Mutating an antibody Fv against ribosomal protein uS19

The target is small ribosomal subunit protein uS19: MARAVWKGPFVDPSLLKKIGKLKDQSTKKPIKTWARNSTITPDFVGISFLIHNGKKFIPITISDEMVGHKLGEFAPTRQFAGHTPADKKAAAEKTPASKPGEKK

The starting heavy chain (HC) and light chain (LC), each numbered sequentially, are: VH: QVQLVQSGAEMKKPGASVKVSCKASGYTFTKNLIHWVRQAPGQGLEWMGWIGPLYGKTNYAQKFQDWVTMTRDTSINTAYMELRLRSDDTAVYYCARQNLGGPFAYIDDWGQGTLVTVSS VL: DIQMTQSPSFLSASVGDRVTITCRASQGLEEFFAWYQQKPGKAPKLLIYAIDDLQRGVPSRFGGSGSGTEFTLTISSLQPEDFATYYCQQLFQYPWTFGPGTKVEIK

Backbone model:
Amino acid sequence: MARAVWKGPFVDPSLLKKIGKLKDQSTKKPIKTWARNSTITPDFVGISFLIHNGKKFIPITISDEMVGHKLGEFAPTRQFAGHTPADKKAAAEKTPASKPGEKK
Amino acid sequence: QVQLVQSGAEMKKPGASVKVSCKASGYTFTKNLIHWVRQAPGQGLEWMGWIGPLYGKTNYAQKFQDWVTMTRDTSINTAYMELRLRSDDTAVYYCARQNLGGPFAYIDDWGQGTLVTVSS
Amino acid sequence: DIQMTQSPSFLSASVGDRVTITCRASQGLEEFFAWYQQKPGKAPKLLIYAIDDLQRGVPSRFGGSGSGTEFTLTISSLQPEDFATYYCQQLFQYPWTFGPGTKVEIK
């Protein structure tokens, strides 16, 4: 596990500031962010994000199980169309990562 | 199989409190938010708030902020909603689990509901 | 708070009919929008999340569409088990709010 003082996981400072500000606000709107490498802390639980995956914002609301993971894990930059026609269509429609064009 | 089993119906007077329990099984209790939603007879659904069982964090709708307390006991996989009752608080109270199958905040697994009747 | 409205409040339909229910929000919701079905004496059941994604186990006759402030639930061929009350919900901003419901009854 991460150690408390000198070796914590990366948490985006601007996100920490925004989340601290939300504790003082009456509304808790989704936070748009590109900070895919930020680690999810317990303070993030219940907060909604729109996380950019390179093409579009992917909506996510943080649950307890996501703590310790990175935001980007829940908004992948590449979407393999599933192994079935239904999965493939759903993946392409909801997270349209450019399959052949991702490698530029 | 995810299951949320709630305590039985209650009859109370205005000014009393009620504590409704919601026992979870079929998943790791501390992994998901538990939401509380109520429905007055013949009416629609009203979101009251949620609790995160692992860390105990809560978020209440402002309407309920001074009236509701949500707690949990992780040793018995149980969430609780305690409400200080007014005469218009008659409703079915539901607990519900935030879905594990994706990143979206939506509620798929509901308890059976607990009728709380407030009468003088 | 985000206000949610539904139309119609009530509709009467026959088995096999195409049914359309509309939900309107007082501000844009992005993809933070869901539809629920509730039968008498039962807890609500999630039908559709993220505007148009069918929950597992929901028949393909159910469909969602919309964007911004206006959203539609469609049942392409009404079945006997579909007579229920339908609620929309916004999950964009706390407090989360539901629409007032649309009761679908047998004609």

All structures and outcomes here come from computation, not from experiment.

The first candidate is HC L100S + HC G102D, and with these in place the binder is predicted to outperform the starting design. The start has no reliable placement on the target, whereas now, in CDR-H3, S100 grazes target E65 and D102 rests against target P85. With no earlier contacts to compare, neither mutation can be singled out. This becomes the incumbent.

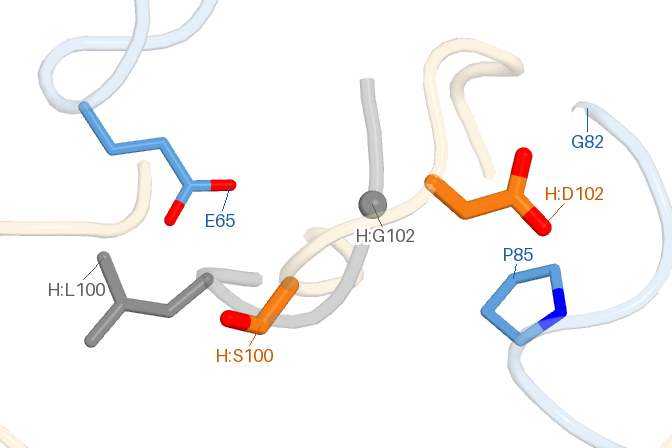
HC L100S + HC G102D near target E65, G82 and P85, with old side chains gray, new ones orange and target residues blue. Dashes in these pictures mark polar contacts in a single prediction; a bond that most other predictions lack is treated as absent in the text.

HC P53K + LC R56Q sharply lowers predicted affinity. In the incumbent, HC P53 of CDR-H2 only brushes target D64, and LC R56 of CDR-L2 skims target A86, K88 and K89. Such faint contacts hardly explain why the variant can no longer be placed reliably, though the proline may help shape its loop. The incumbent stays.

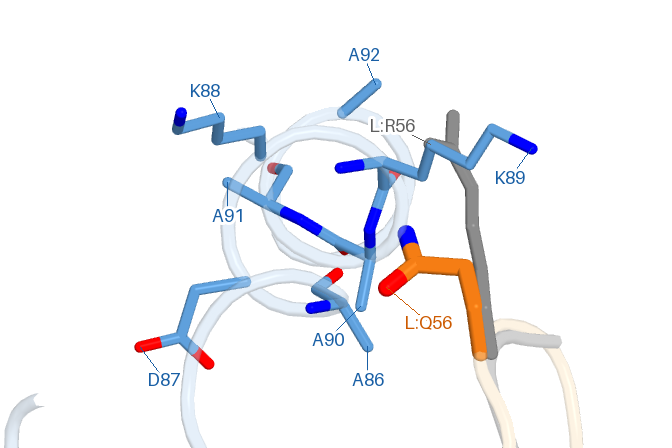
LC R56Q, laid onto the incumbent's pose, beside target A86 through A92.

For HC G52D + HC Y55S, predicted affinity falls steeply, and no convincing complex forms. In CDR-H2, G52 lies just within reach of target D64, while Y55 lies against target P42, D64 and V67. Serine probably cannot cover that patch, and aspartate would bring negative charge toward D64. Either could be responsible, and neither is kept.

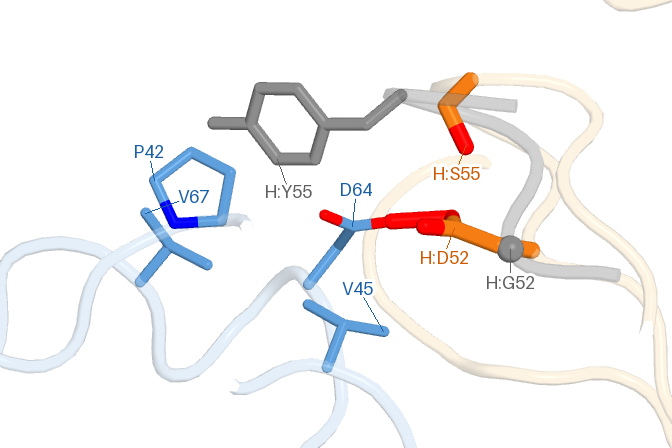
HC G52D + HC Y55S with target P42, V45, D64 and V67.

HC W50Y is predicted to strengthen binding. The CDR-H2 tryptophan leans on target V45 and G46; tyrosine keeps the G46 contact and hydrogen-bonds to the backbone of both, so its hydroxyl seems well suited to this exposed main chain. As the pose adjusts, HC K57 trades hydrogen bonds to the target backbone for contact with P42 and a salt bridge to D43, and HC N59 hydrogen-bonds to target K28. Y50 is carried forward.

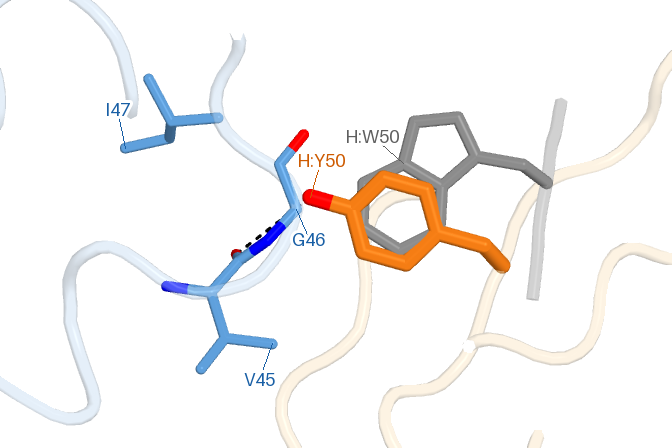
HC W50Y with target V45, G46 and I47.

The LC E30W variant is expected to bind much less avidly than the incumbent. The CDR-L1 glutamate makes only a glancing contact with target L50, yet with tryptophan the pose becomes uncertain. That contact offers little explanation; added bulk or lost negative charge may matter. E30 stays.

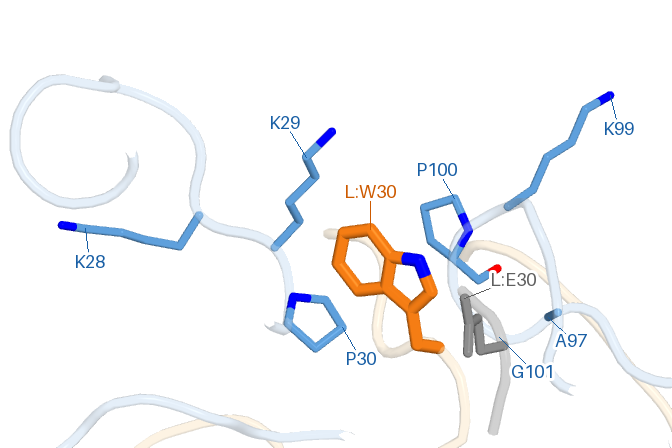
LC E30W with target K28, K29, P30, A97, K99, P100 and G101.

With HC K31D + LC F92Y, the binder is expected to underperform the incumbent. Position 31 in CDR-H1 still touches target E65, but now sets like charges close together. In CDR-L3, tyrosine meets target P30 as phenylalanine does, and the pose moves. The charge, the added hydroxyl or the movement could each be the cost, and the pair is dropped.

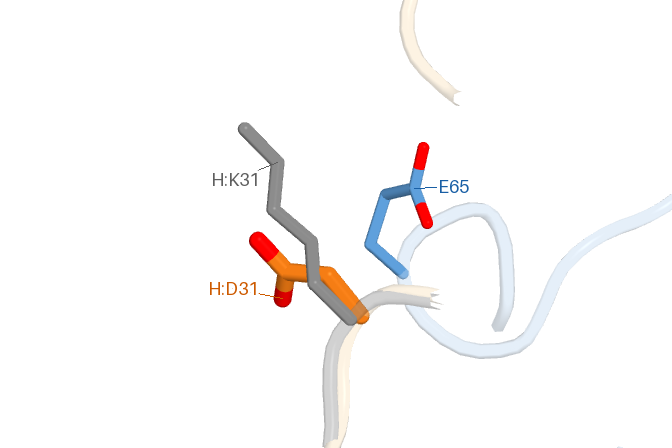
HC K31D beside target E65, with the incumbent laid onto the new pose.

HC L54Y + HC Y55D greatly lowers predicted affinity and leaves no dependable pose. In the incumbent, L54 sits against target D64 and hydrogen-bonds to it through its own backbone, while Y55 covers target P42, D64 and V67. An aspartate would remove that ring and put an acid beside an acid. Both replacements of Y55 point to a need for the ring, though each comes with another mutation. The incumbent holds.

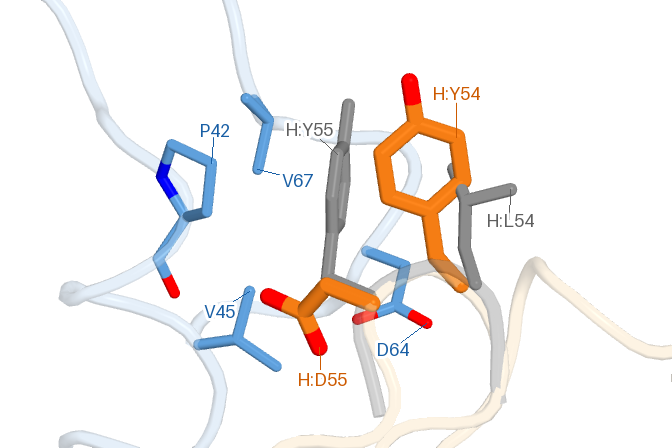
HC L54Y + HC Y55D, laid onto the incumbent's pose, with target P42, V45, D64 and V67.

For LC Y94S, predicted affinity drops a long way. This CDR-L3 tyrosine pairs backbone to backbone with target K28, lies along that residue and hydrogen-bonds to the backbone of target G46. Serine keeps the pairing and adds a bond to the K28 backbone, but loses the packing and the link to G46. The pose shifts, and LC F32 leaves target P30. Tyrosine's reach between the target's loop and strand appears essential, so it stays.

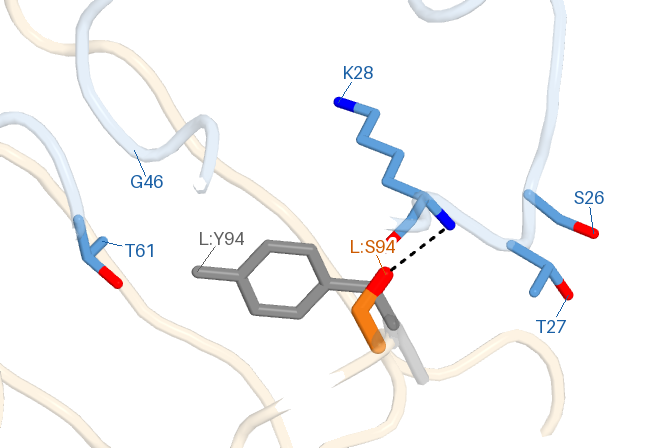
LC Y94S with target S26, T27, K28, G46 and T61.

HC A105T is predicted to weaken binding. The CDR-H3 alanine nestles against target T61; threonine adds hydrogen bonds to its side chain and backbone, and HC Q98 reaches it too. But the binder moves, HC K57 loses target P42 and its salt bridge to D43, and HC N59 loses its bond to target K28. The local gain seems to cost more elsewhere, and alanine is retained.

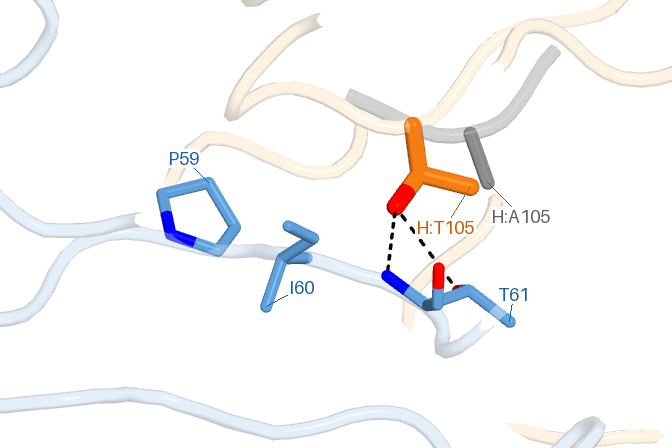
HC A105T with target P59, I60 and T61.

The HC Y50R + HC P103E variant is expected to bind far less avidly, and its placement is unresolved. It gives up the tyrosine that bonds to the backbone of target V45 and G46, along with a CDR-H3 proline that skirts target P59, I60 and T61. Charged side chains may suit these uncharged surfaces poorly, but the two effects cannot be separated. Both are discarded.

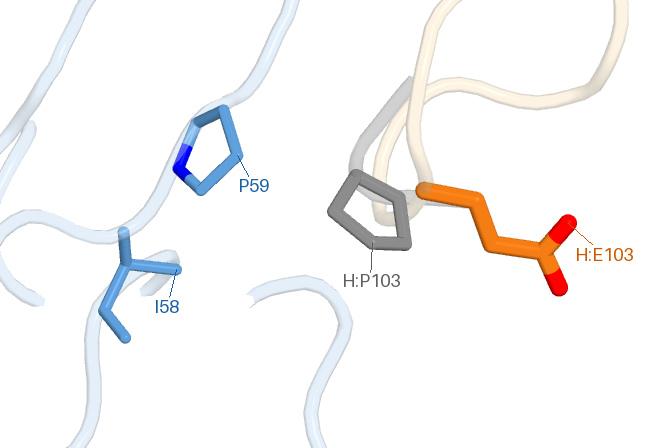
HC P103E with target I58 and P59.

With HC F104L + LC Q93K, the binder is predicted to fall short of the incumbent. Leucine in CDR-H3 still meets target P59, and lysine in CDR-L3 still meets target T27 and K29. However, the pose changes, pulling HC N59 off target K28 and HC Q62 off target S26. Adding positive charge beside this lysine-rich loop is a plausible but unproven cause. The incumbent remains.

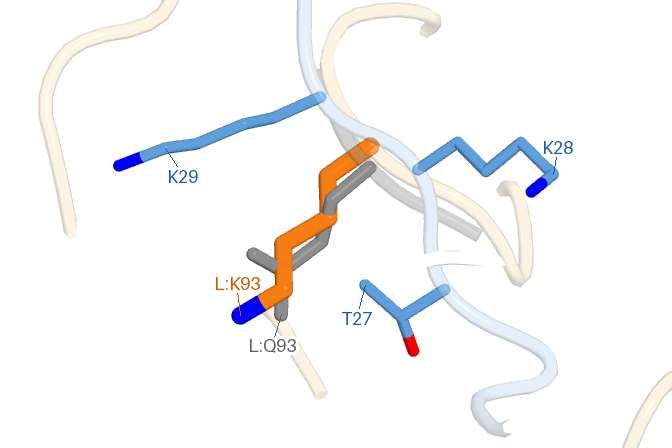
LC Q93K with target T27, K28 and K29.

HC T30A + HC F104V raises predicted affinity. Position 30 in CDR-H1 is marginal to target D64 before and after, and valine preserves the contact with target P59. LC E31 now reaches P59 too, while HC K31, HC K57 and LC F32 lose contact with target E65, V45 and P30, respectively. The contacts do not clearly explain the gain, though P59 evidently needs no aromatic ring at 104. Both mutations are kept.

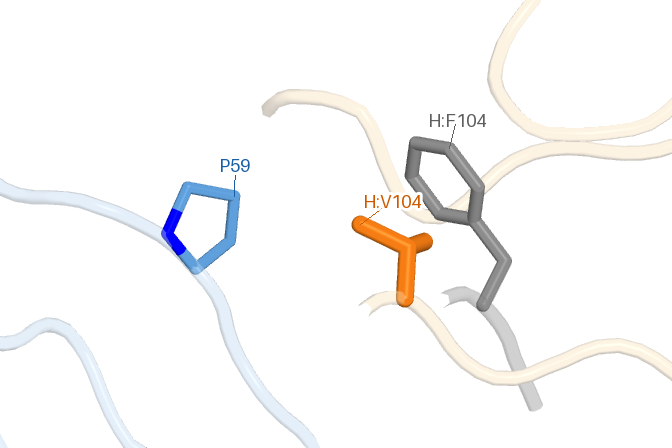
HC F104V with target P59.

For HC L54R + HC P103S, predicted affinity rises. Arginine retains leucine's packing and backbone hydrogen bond with target D64; its charge may be welcome there, although no salt bridge appears. Serine gives up proline's contact with target I60 but keeps the backbone pairing with T61. HC A105 gains a backbone bond to target T61, HC K31 regains target E65, and LC Q27 bonds to target K29. The pair shares the credit and joins the incumbent.

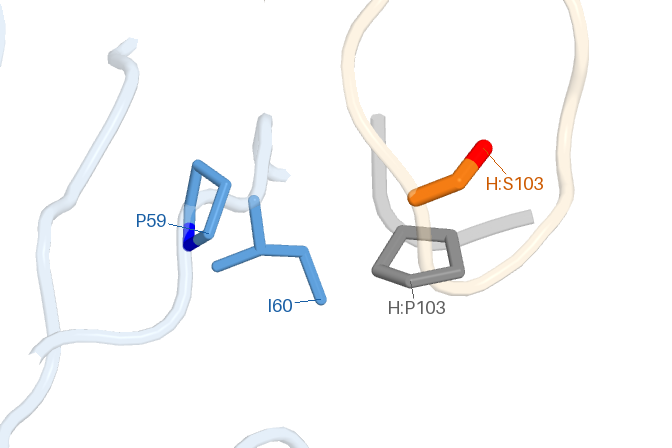
HC P103S with target P59 and I60.

HC L33R + HC K57W is predicted to weaken binding severely, leaving no trustworthy pose. L33 in CDR-H1 makes a hydrophobic contact with target V45, which arginine would probably serve poorly. K57 touches target P42 and forms the salt bridge to D43, which tryptophan cannot make. Either loss could matter, and both residues stay.

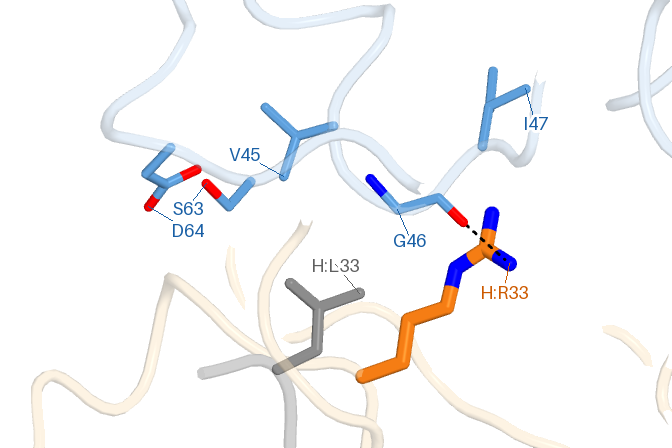
HC L33R with target V45, G46, I47, S63 and D64.

The HC V104N variant is predicted to bind less avidly than the incumbent. Asparagine leaves target P59 to lie against T61 and bond to its backbone, while HC S103 and HC A105 lose their own bonds to T61. In the shifted pose, HC K31 and HC Y55 gain backbone bonds to target S63 and D64, and HC K57 replaces HC L33 on target V45. Position 104 seems better used as a nonpolar partner for P59, so valine stays.

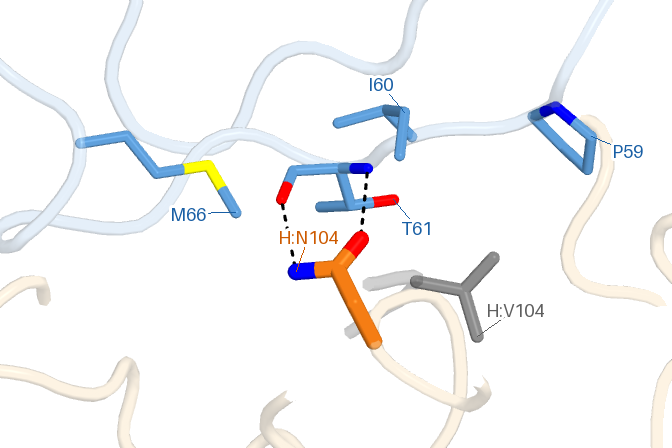
HC V104N with target P59, I60, T61 and M66.

With HC K31D + LC F32M, the binder is predicted to beat the incumbent. In CDR-L1, phenylalanine touches target P30, S48 and P59, and methionine keeps only P59. HC D31 again sits close to the like charge of target E65, so that pairing is evidently tolerable. HC Y55 and HC G101 gain backbone bonds to target D64 and E65, and HC K57 replaces HC L33 on target V45, while HC S103 and HC A105 lose their bonds to target T61. A closer hold on the acidic helix may explain the gain, but neither mutation is isolated. Both are adopted.

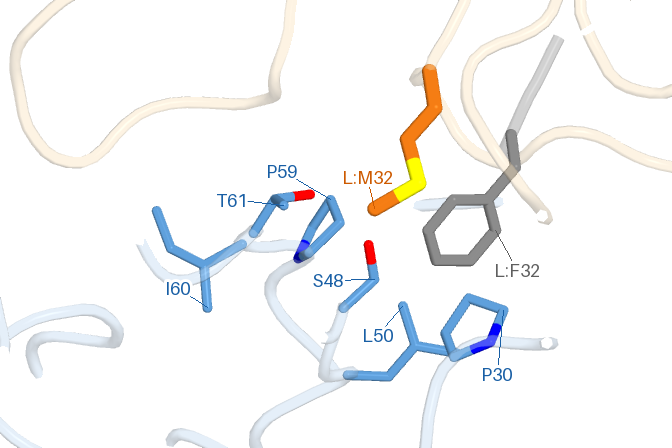
LC F32M with target P30, S48, L50, P59, I60 and T61.

HC Y50H + LC F92W lowers predicted affinity. Histidine still touches target G46 but loses the bond to the V45 backbone, while tryptophan extends from target P30 to L50. The pose moves: HC D31 and HC S100 gain bonds to target D64 and E65, but HC N59 loses its packing against target K28 and HC V104 leaves target P59. This fits a preference for tyrosine at 50, although the larger ring at 92 may contribute. The incumbent stands.

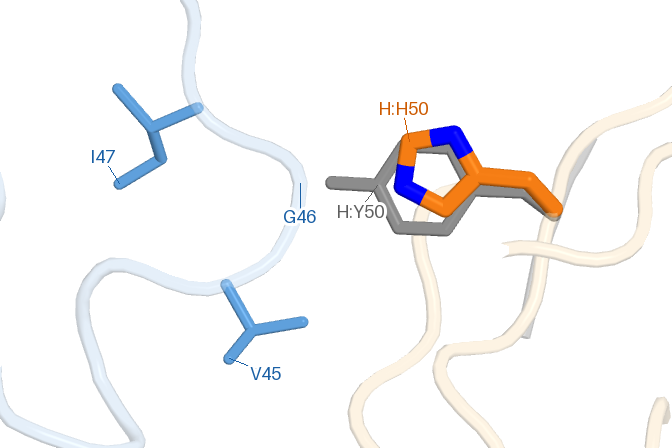
HC Y50H with target V45, G46 and I47.

The best design therefore carries HC T30A + K31D + W50Y + L54R + L100S + G102D + P103S + F104V and LC F32M. It has a confidently modelled interface and is predicted to bind far better than the start.

Its sequence is: VH: QVQLVQSGAEMKKPGASVKVSCKASGYTFADNLIHWVRQAPGQGLEWMGYIGPRYGKTNYAQKFQDWVTMTRDTSINTAYMELRLRSDDTAVYYCARQNSGDSVAYIDDWGQGTLVTVSS VL: DIQMTQSPSFLSASVGDRVTITCRASQGLEEMFAWYQQKPGKAPKLLIYAIDDLQRGVPSRFGGSGSGTEFTLTISSLQPEDFATYYCQQLFQYPWTFGPGTKVEIK

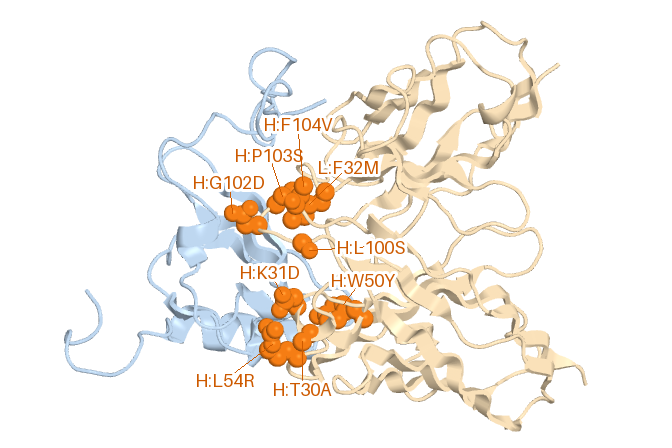
The final complex, with the target pale blue, the binder pale orange and side chains that differ from the start as orange spheres.

For this target, the predictions favor tyrosines that reach exposed backbone: HC Y50 to target V45, and LC Y94 to target G46 while it lies along K28. On the same target loop, HC N59 hydrogen-bonds to K28, LC Q93 meets K29 and LC F92 meets P30. They also favor a ring at HC 55 over target P42, D64 and V67, a lysine at HC 57 for target D43, and backbone bonds from HC R54, Y55 and G101 to target D64 and E65. Along the target's P59 to T61 strand, they prefer modest nonpolar side chains, as in HC V104, HC A105 and LC M32.

The predictions argue against shrinking LC Y94, putting tryptophan at LC 30 and, less directly, replacing HC Y55 or K57. They also discourage polar side chains at HC 104 and 105, where new hydrogen bonds to target T61 come at the expense of contacts elsewhere.